Minibinder design against a Hymenobacteraceae DUF2442 domain-containing protein

The target is a DUF2442 domain-containing protein from Hymenobacteraceae, possibly just one domain of it.

Target sequence: MKFIVIPPAAKASSQYVRVESAQLVAPYTLAITFNTGETRTVDFGPFLRASHHPAVRAYLDEARFQEFEVVGGNLNWHDYDLIFPVADLYAGSIS

Starting binder, 84 residues: RFSEEDLERAVAALAESGDRLAARRILARMLEVRAADGPDAEARLIQLAADLERLIEDYERRGRRVRGSWRGVVRRFRELAEAQ

The predicted pose of the binder on its target:
Amino acid sequence: MKFIVIPPAAKASSQYVRVESAQLVAPYTLAITFNTGETRTVDFGPFLRASHHPAVRAYLDEARFQEFEVVGGNLNWHDYDLIFPVADLYAGSIS
Amino acid sequence: RFSEEDLERAVAALAESGDRLAARRILARMLEVRAADGPDAEARLIQLAADLERLIEDYERRGRRVRGSWRGVVRRFRELAEAQ
């Protein structure tokens, strides 16, 4: 038996996008799955390479980049040392 | 409706507190979205406020101290978004 939950039409709650999971699929590239059921592929390489901050450029080390985590609906690295707004991840607009 | 003045006041309050939360990226993006004032600005601001709220809740869950100014910022923005 398939259980189908239809959330109530609330003004904002059913419209909030959250990250549910992420998977490394290429260097600096994550396939990110959202609570909408959609999966978007985001390449962080251009952002990392364009940065002038040594702390951000440290993530050009692939081993360090692979240490991302999904916590509380957010994608982050090392206790929020590096984080991106979910709205930007969903839009594919990393800056 | 989110005003640029409300957002600037929120950013200034958080900067003055010396808060080390990584939320400044989200707040800076909120300022950019408000300044651009595109057709989806209010919807994007609502989502960014939700992102900030989740980050703050997770930070507290990890035992870190979160200054009251962060919660006030999120509450203010959600109130303004809901007034639309």
């Amino acid at each position: 038996m398939k259980f189908i939950v239809i959330p109530p039409a609330a003004k904002a709650s059913s419209q909030y996008v959250r990250v549910e999971s992420a998977q490394l699929v290429a260097p600096y590239t994550l396939a990110i799955t959202f609570n909408t059921g959609e999966t978007r592929t985001v390449d962080f390489g251009p952002f990392l390479r364009a940065s002038h901050h040594p702390a951000v450029r440290a993530y050009l080390d692939e081993a360090r980049f692979q240490e991302f985590e999904v916590v509380g609906g957010n994608l982050n690295w090392h206790d929020y040392d590096l984080i991106f707004p979910v709205a930007d991840l969903y839009a594919g607009s990393i800056s | 409706r989110f005003s640029e003045e409300d957002l600037e006041r929120a950013v200034a309050a958080l900067a003055e507190s010396g808060d080390r939360l990584a939320a400044r990226r989200i707040l800076a993006r909120m300022l950019e979205v408000r300044a651009a004032d595109g057709p989806d600005a209010e919807a994007r601001l609502i989502q960014l406020a939700a992102d900030l709220e989740r980050l703050i809740e997770d930070y507290e869950r990890r035992g870190r101290r979160v200054r009251g100014s962060w919660r006030g910022v999120v509450r203010r923005f959600r109130e303004l978004a809901e007034a639309q």

The target's site combines exposed aromatics (Y16, Y80), a hydrophobic stretch (I83 to A87), acidic residues (D79, D81, D88) and accessible backbone at V17 and G72. The helical binder meets it mainly with helices 2 and 3.

All structures and binding changes here come from computation, not from measurement. Mutations are always in the binder, and each variant is made from and compared with the reference, the best design so far.

Variant 1. The L55I variant is predicted to outperform the reference, the starting design. In helix 3, leucine rests against target Y80, whereas isoleucine meets both Y80 and I83 in a shifted pose. The two side chains are the same size, so isoleucine's shape probably suits this hydrophobic patch better. This becomes the reference.

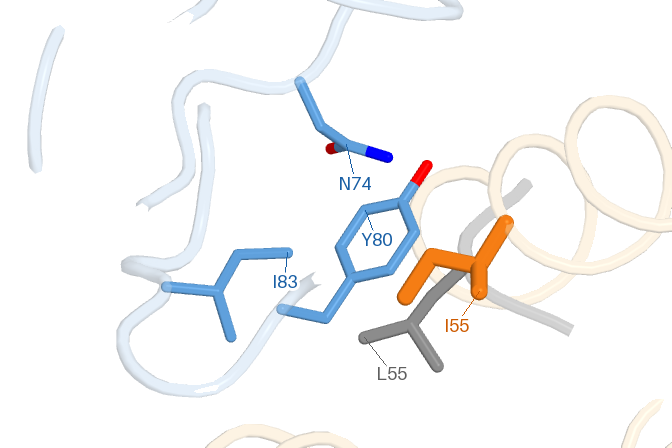
L55I near target N74, Y80 and I83, with the old side chain gray, the new one orange and target residues blue. Each close-up shows one of several predicted models, with close polar atoms joined by dashes; the text counts only contacts that most of the models share.

Variant 2. Scoring of Q47Y, R71E, V74F and R78H together places predicted binding far below the reference. Binder Q47, in helix 3, lies against target Y16 and hydrogen bonds to the backbone of V17; the other positions, in helix 4, have no stable target contact. The variant cannot be placed reliably on the target. Losing the glutamine amide may contribute, but no mutation is isolated.

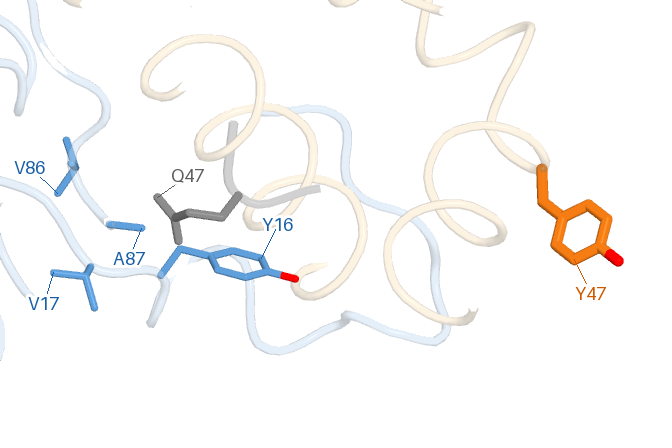
Q47Y near target Y16, V17, V86 and A87, with the variant overlaid on the earlier pose.

Variant 3. Introduce Q47W and E53M, and predicted binding declines steeply. Tryptophan reaches target I6, Y16, V17 and A87 but lacks glutamine's hydrogen bond to V17. Position 53, also in helix 3, stays off the target. The pose shifts and binder R29 leaves target P85, so the added hydrophobic contact may come at the expense of the overall fit.

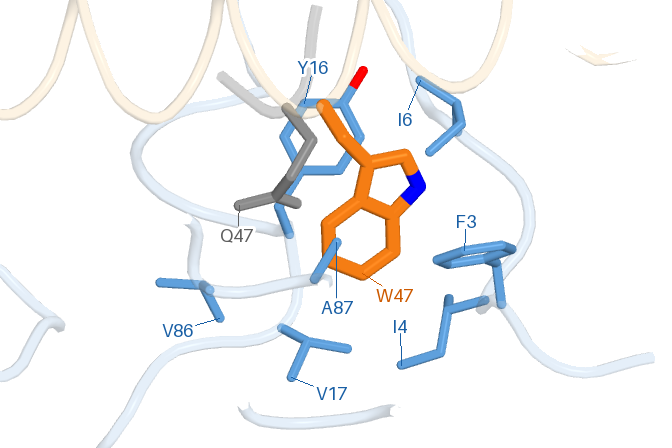
Q47W among target F3, I4, I6, Y16, V17, V86 and A87.

Variant 4. The R61Q variant's predicted binding parallels the reference. The helix 3 arginine only grazes target V71, and glutamine makes no lasting contact. The pose shifts, bringing binder R54 against target G73. Position 61 appears peripheral, and the mutation is not kept.

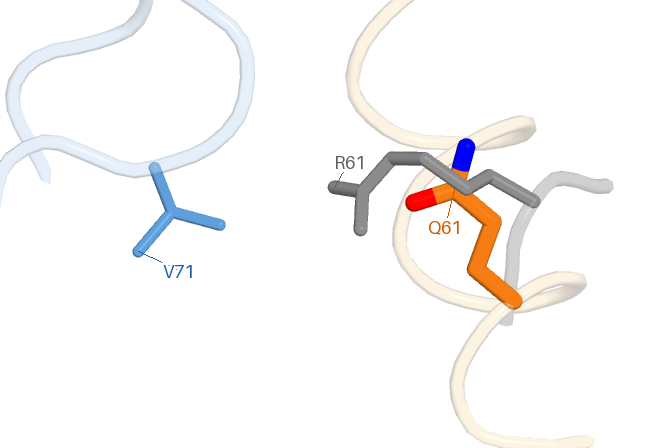
R61Q beside target V71.

Variant 5. Scoring of R25E with R78I places predicted binding below the reference. Binder R25, in helix 2, lies against target I83, a contact that glutamate loses; neither residue at 78 engages the target. The pose shifts and binder R54 leaves target R18. A shorter, negative side chain plausibly suits the surface near target D81 poorly, though R78I may share responsibility.

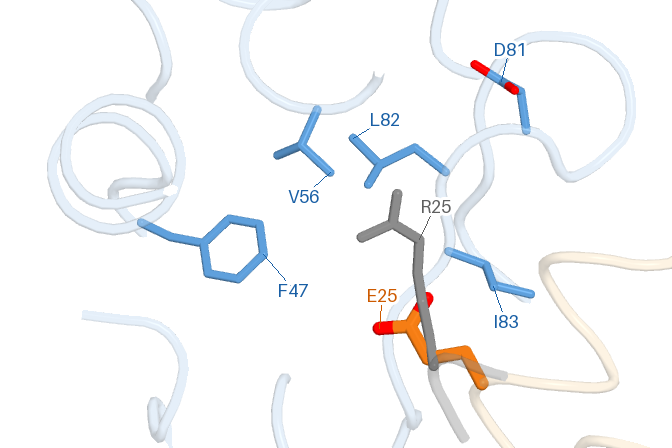
R25E near target F47, V56, D81, L82 and I83.

Variant 6. Introduce L7R, L21P, A28S and R44L, and predicted binding improves. At the start of helix 2, where proline is usually tolerated, P21 settles against target D81, which leucine only brushed. In helix 3, L44 gains a slight contact with target A87, while positions 7 and 28 stay off the target. The pose shifts and binder Q47 gains side-chain contact with target V17. The credit cannot be divided, and all four mutations enter the reference.

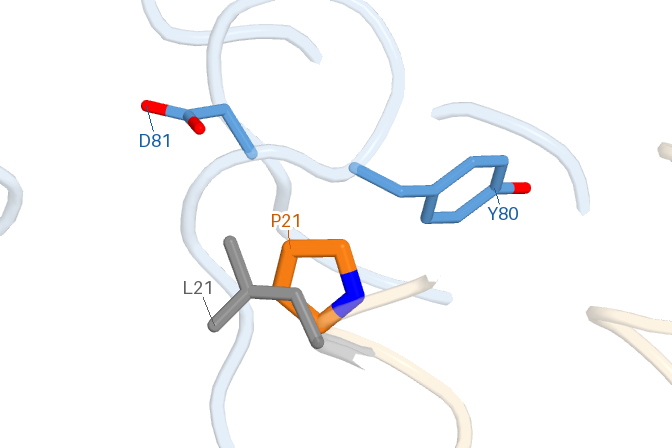
L21P beside target Y80 and D81.

Variant 7. The A43M and R78Y variant is predicted to underperform the reference. Position 43, in helix 3, makes no stable contact with either side chain. Tyrosine at 78 skims target A12, S13 and Y16, where arginine had no firm contact. These light touches do not explain the decline.

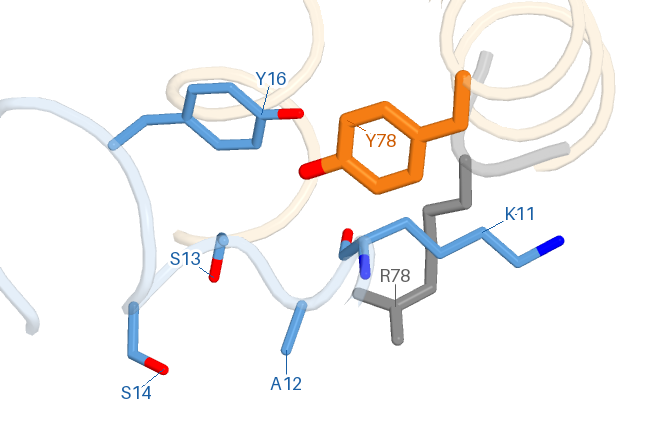
R78Y near target K11, A12, S13, S14 and Y16.

Variant 8. Scoring of R20E with R78L places predicted binding far above the reference. Loop position 20 stays off the target, L78 just brushes target Y16, and binder R64 gains a hydrogen bond to the backbone of target D79. These small contact changes hardly account for the size of the gain. Glutamate might stabilize the start of helix 2, and leucine might suit the aromatic Y16, but neither is tested alone. Both enter the reference.

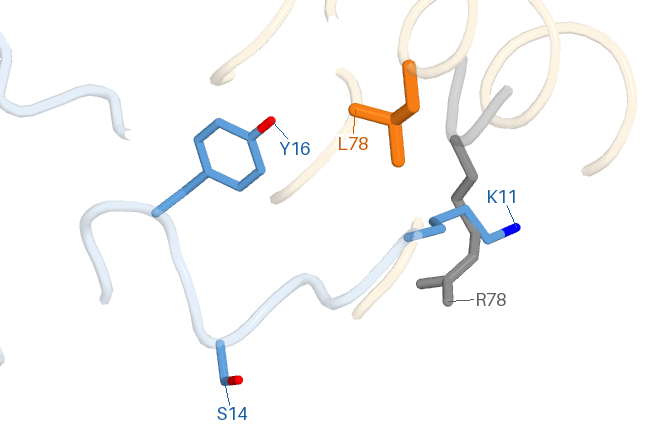
R78L near target K11, S14 and Y16.

Variant 9. Introduce A22V, R25L, R54Q and R64M, and predicted binding falls sharply, with no dependable pose. In the reference, binder A22 sits against target Y80 and I83, and R25 hydrogen bonds to the I83 backbone. Binder R54 hydrogen bonds to target G72 and N74, and R64 pairs with D79. Replacing the arginines probably strips out polar anchors, and valine may crowd alanine's spot, but the effects cannot be separated.

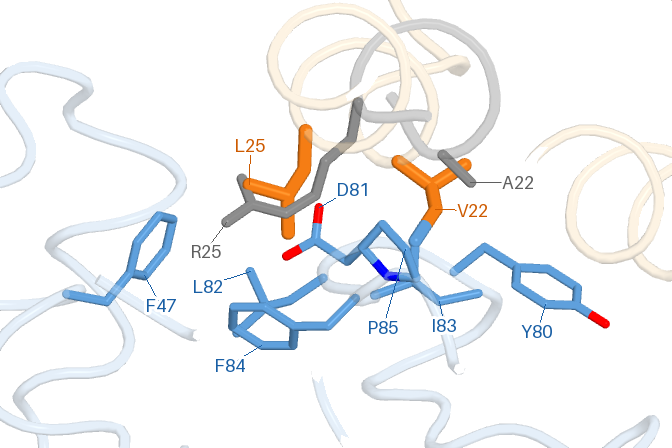
R25L and A22V near target F47, Y80, D81, L82, I83, F84 and P85.

Variant 10. The A50K variant's predicted binding parallels the reference. Both side chains lie against target Y16 from helix 3, lysine presumably using its hydrocarbon stem. Binder R54 loses its hydrogen bond to target N74 with no evident net cost. Position 50 seems to have room for a longer residue, but A50 is retained.

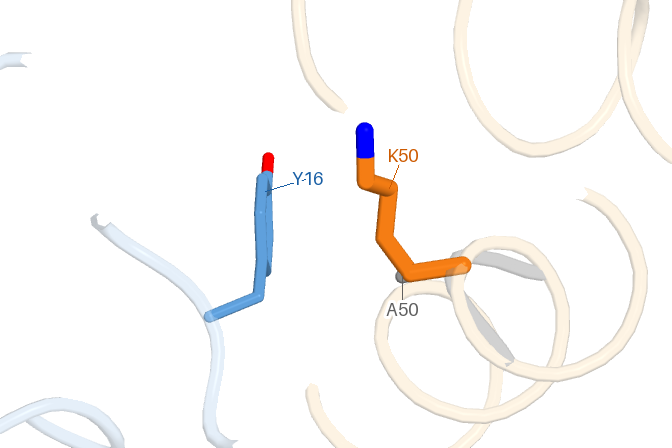
A50K against target Y16.

Variant 11. Scoring of R29V places predicted binding far below the reference, and the binder's placement becomes uncertain. From helix 2, R29 lies along target P85 and forms a salt bridge with D88. Valine has neither the reach nor the charge for this, and it is also a poorer helix former. As a lone mutation, it marks R29 as important.

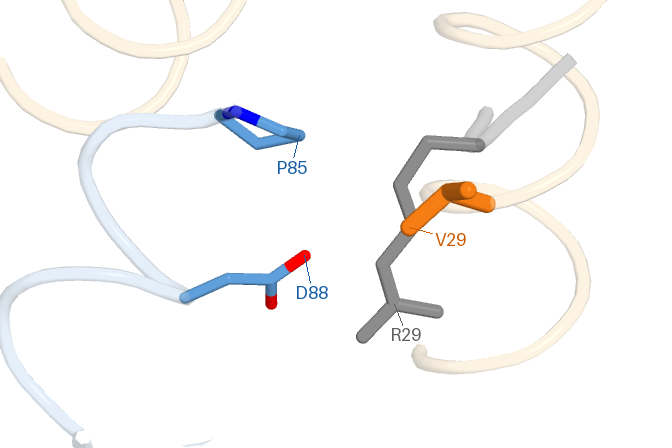
R29V near target P85 and D88, with the variant overlaid on the earlier pose.

Variant 12. Introduce E57P and R64Q, and predicted binding drops heavily, leaving no trustworthy pose. Binder E57 only grazes target S13, but proline within helix 3 is likely to disrupt the helix. In the following loop, neutral glutamine cannot reproduce R64's salt bridge with target D79. Either change could be responsible.

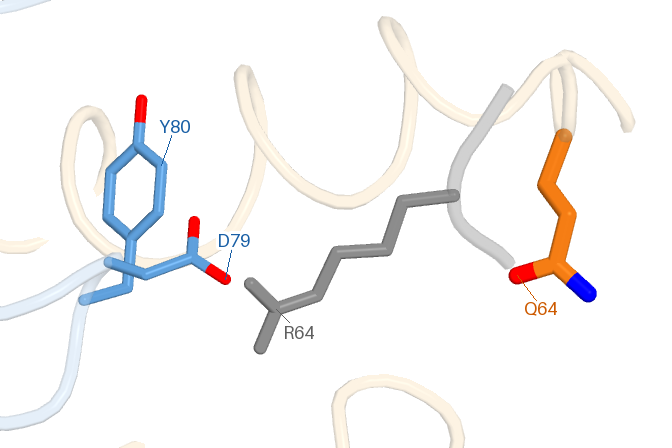
R64Q near target D79 and Y80, with the variant overlaid on the earlier pose.

Variant 13. The variant carrying L44R, Q47E, E53A and R64Q is predicted to underperform the reference by a wide margin. R44 loses leucine's faint contacts with target F3 and A87, and A53 meets target A9. E47 lies against target Y16 but gives up the V17 hydrogen bond, while Q64 releases D79. In the shifted pose, binder A22 and R25 stop resting on target I83, and R54 loses its bond to the G72 backbone. These losses apparently outweigh new contacts with target V71, N74 and D79.

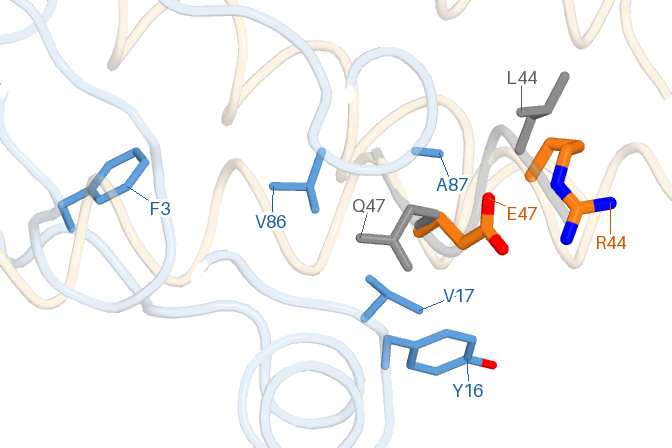
Q47E and L44R near target F3, Y16, V17, V86 and A87.

Variant 14. Scoring of V74Y places predicted binding far below the reference. The helix 4 valine has no stable target contact, whereas tyrosine reaches target I4. The pose shifts: binder D51 gains a backbone hydrogen bond with target N74, but A22 leaves I83 and R64 loses its bond to the D79 backbone. The bulky ring may disturb the binder's own helices or its seating on the target.

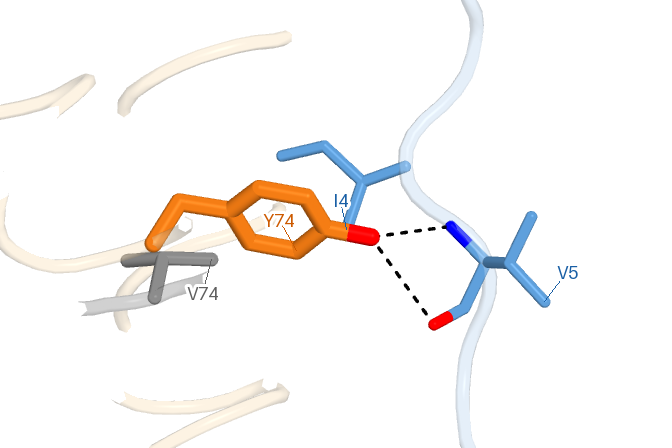
V74Y near target I4 and V5, with the old binder overlaid on the new pose.

Variant 15. Introduce Q47R, D51E, D58G and E82A, and predicted binding declines markedly. Along helix 3, R47 loses target V17, E51 no longer hydrogen bonds to the V86 backbone, and G58 gives up both the hydrogen bond and the close contact with Y80. In helix 4, A82 loses target P8. The pose shifts, detaching binder P21 and A22 from target D81, Y80 and I83. Even the conservative D51E may misplace its carboxylate, though no single cause is established.

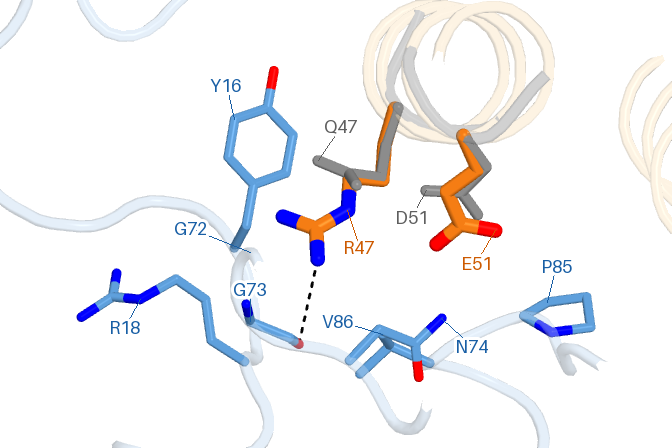
Q47R and D51E near target Y16, R18, G72, G73, N74, P85 and V86, with the old binder overlaid on the new pose.

Variant 16. The I55V variant is predicted to underperform the reference substantially. Valine, one carbon smaller, keeps target Y80 but no longer reaches I83. Binder I26 also leaves target P85, and R54 loses its bond to N74. Since leucine misses I83 too, this position seems to need both isoleucine's branching and its length.

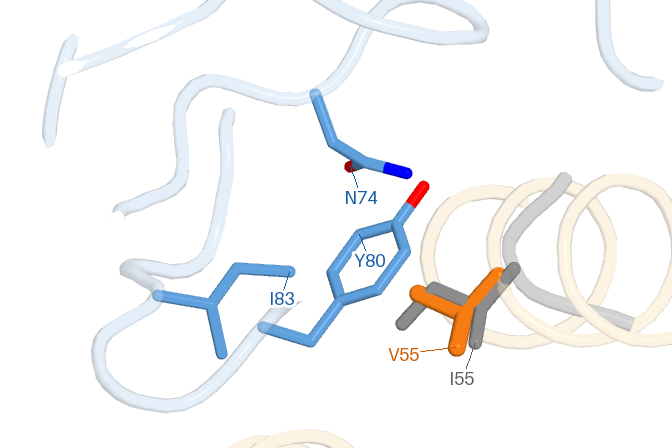
I55V near target N74, Y80 and I83.

Variant 17. Scoring of R64Y places predicted binding far below the reference. The loop arginine forms a salt bridge with target D79 and hydrogen bonds to its backbone; tyrosine holds no stable contact, and the pose shifts. This lone mutation suggests that the positive charge matters, consistent with the declines in the variants carrying methionine or glutamine here.

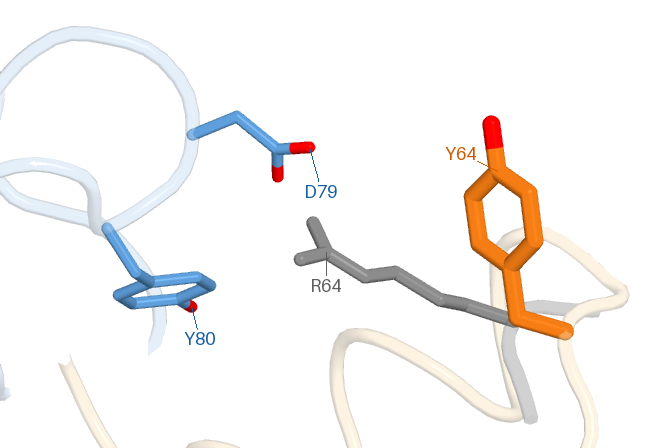
R64Y near target D79 and Y80.

The best design overall is variant 8, carrying L7R, R20E, L21P, A28S, R44L, L55I and R78L. Its predicted binding is far better than the starting design's, and its interface is modelled with confidence.

Final sequence: RFSEEDRERAVAALAESGDEPAARRILSRMLEVRAADGPDAEALLIQLAADLERIIEDYERRGRRVRGSWRGVVRRFLELAEAQ

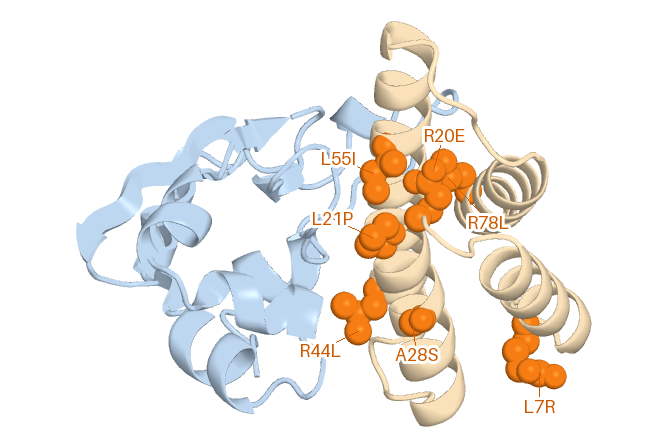
The final complex, with the target pale blue, the binder pale orange and side chains that differ from the start as orange spheres.

The predictions favor a closely fitted hydrophobic center on target Y80, I83 and P85. Binder position 55 does best with isoleucine, accompanied by a small A22 and by I26, L48 and Y59. Around this center they favor arginines facing the target's acids: R29 at D88 and R64 at D79, joined there by R62. Single mutations support I55, R29 and R64 most directly.

The modelled interface also holds hydrogen bonds from binder R25, Q47, D51 and R54 to the target backbone at I83, V17, V86 and G72, and from D58 to Y80. Keeping these polar side chains is favored, although they were only replaced in combinations. Likewise, E20, P21, L44 and L78 are supported only as parts of groups. Binder I46 and A50 cover target Y16, with lysine tolerated at 50, and position 61 accepts glutamine.

The predictions argue against removing the anchoring arginines, shrinking I55 or placing tyrosine at 74, and less directly against aromatics at 47 or proline within helix 3. A new contact at the rim is not expected to help if it unseats the binder from the center of the site.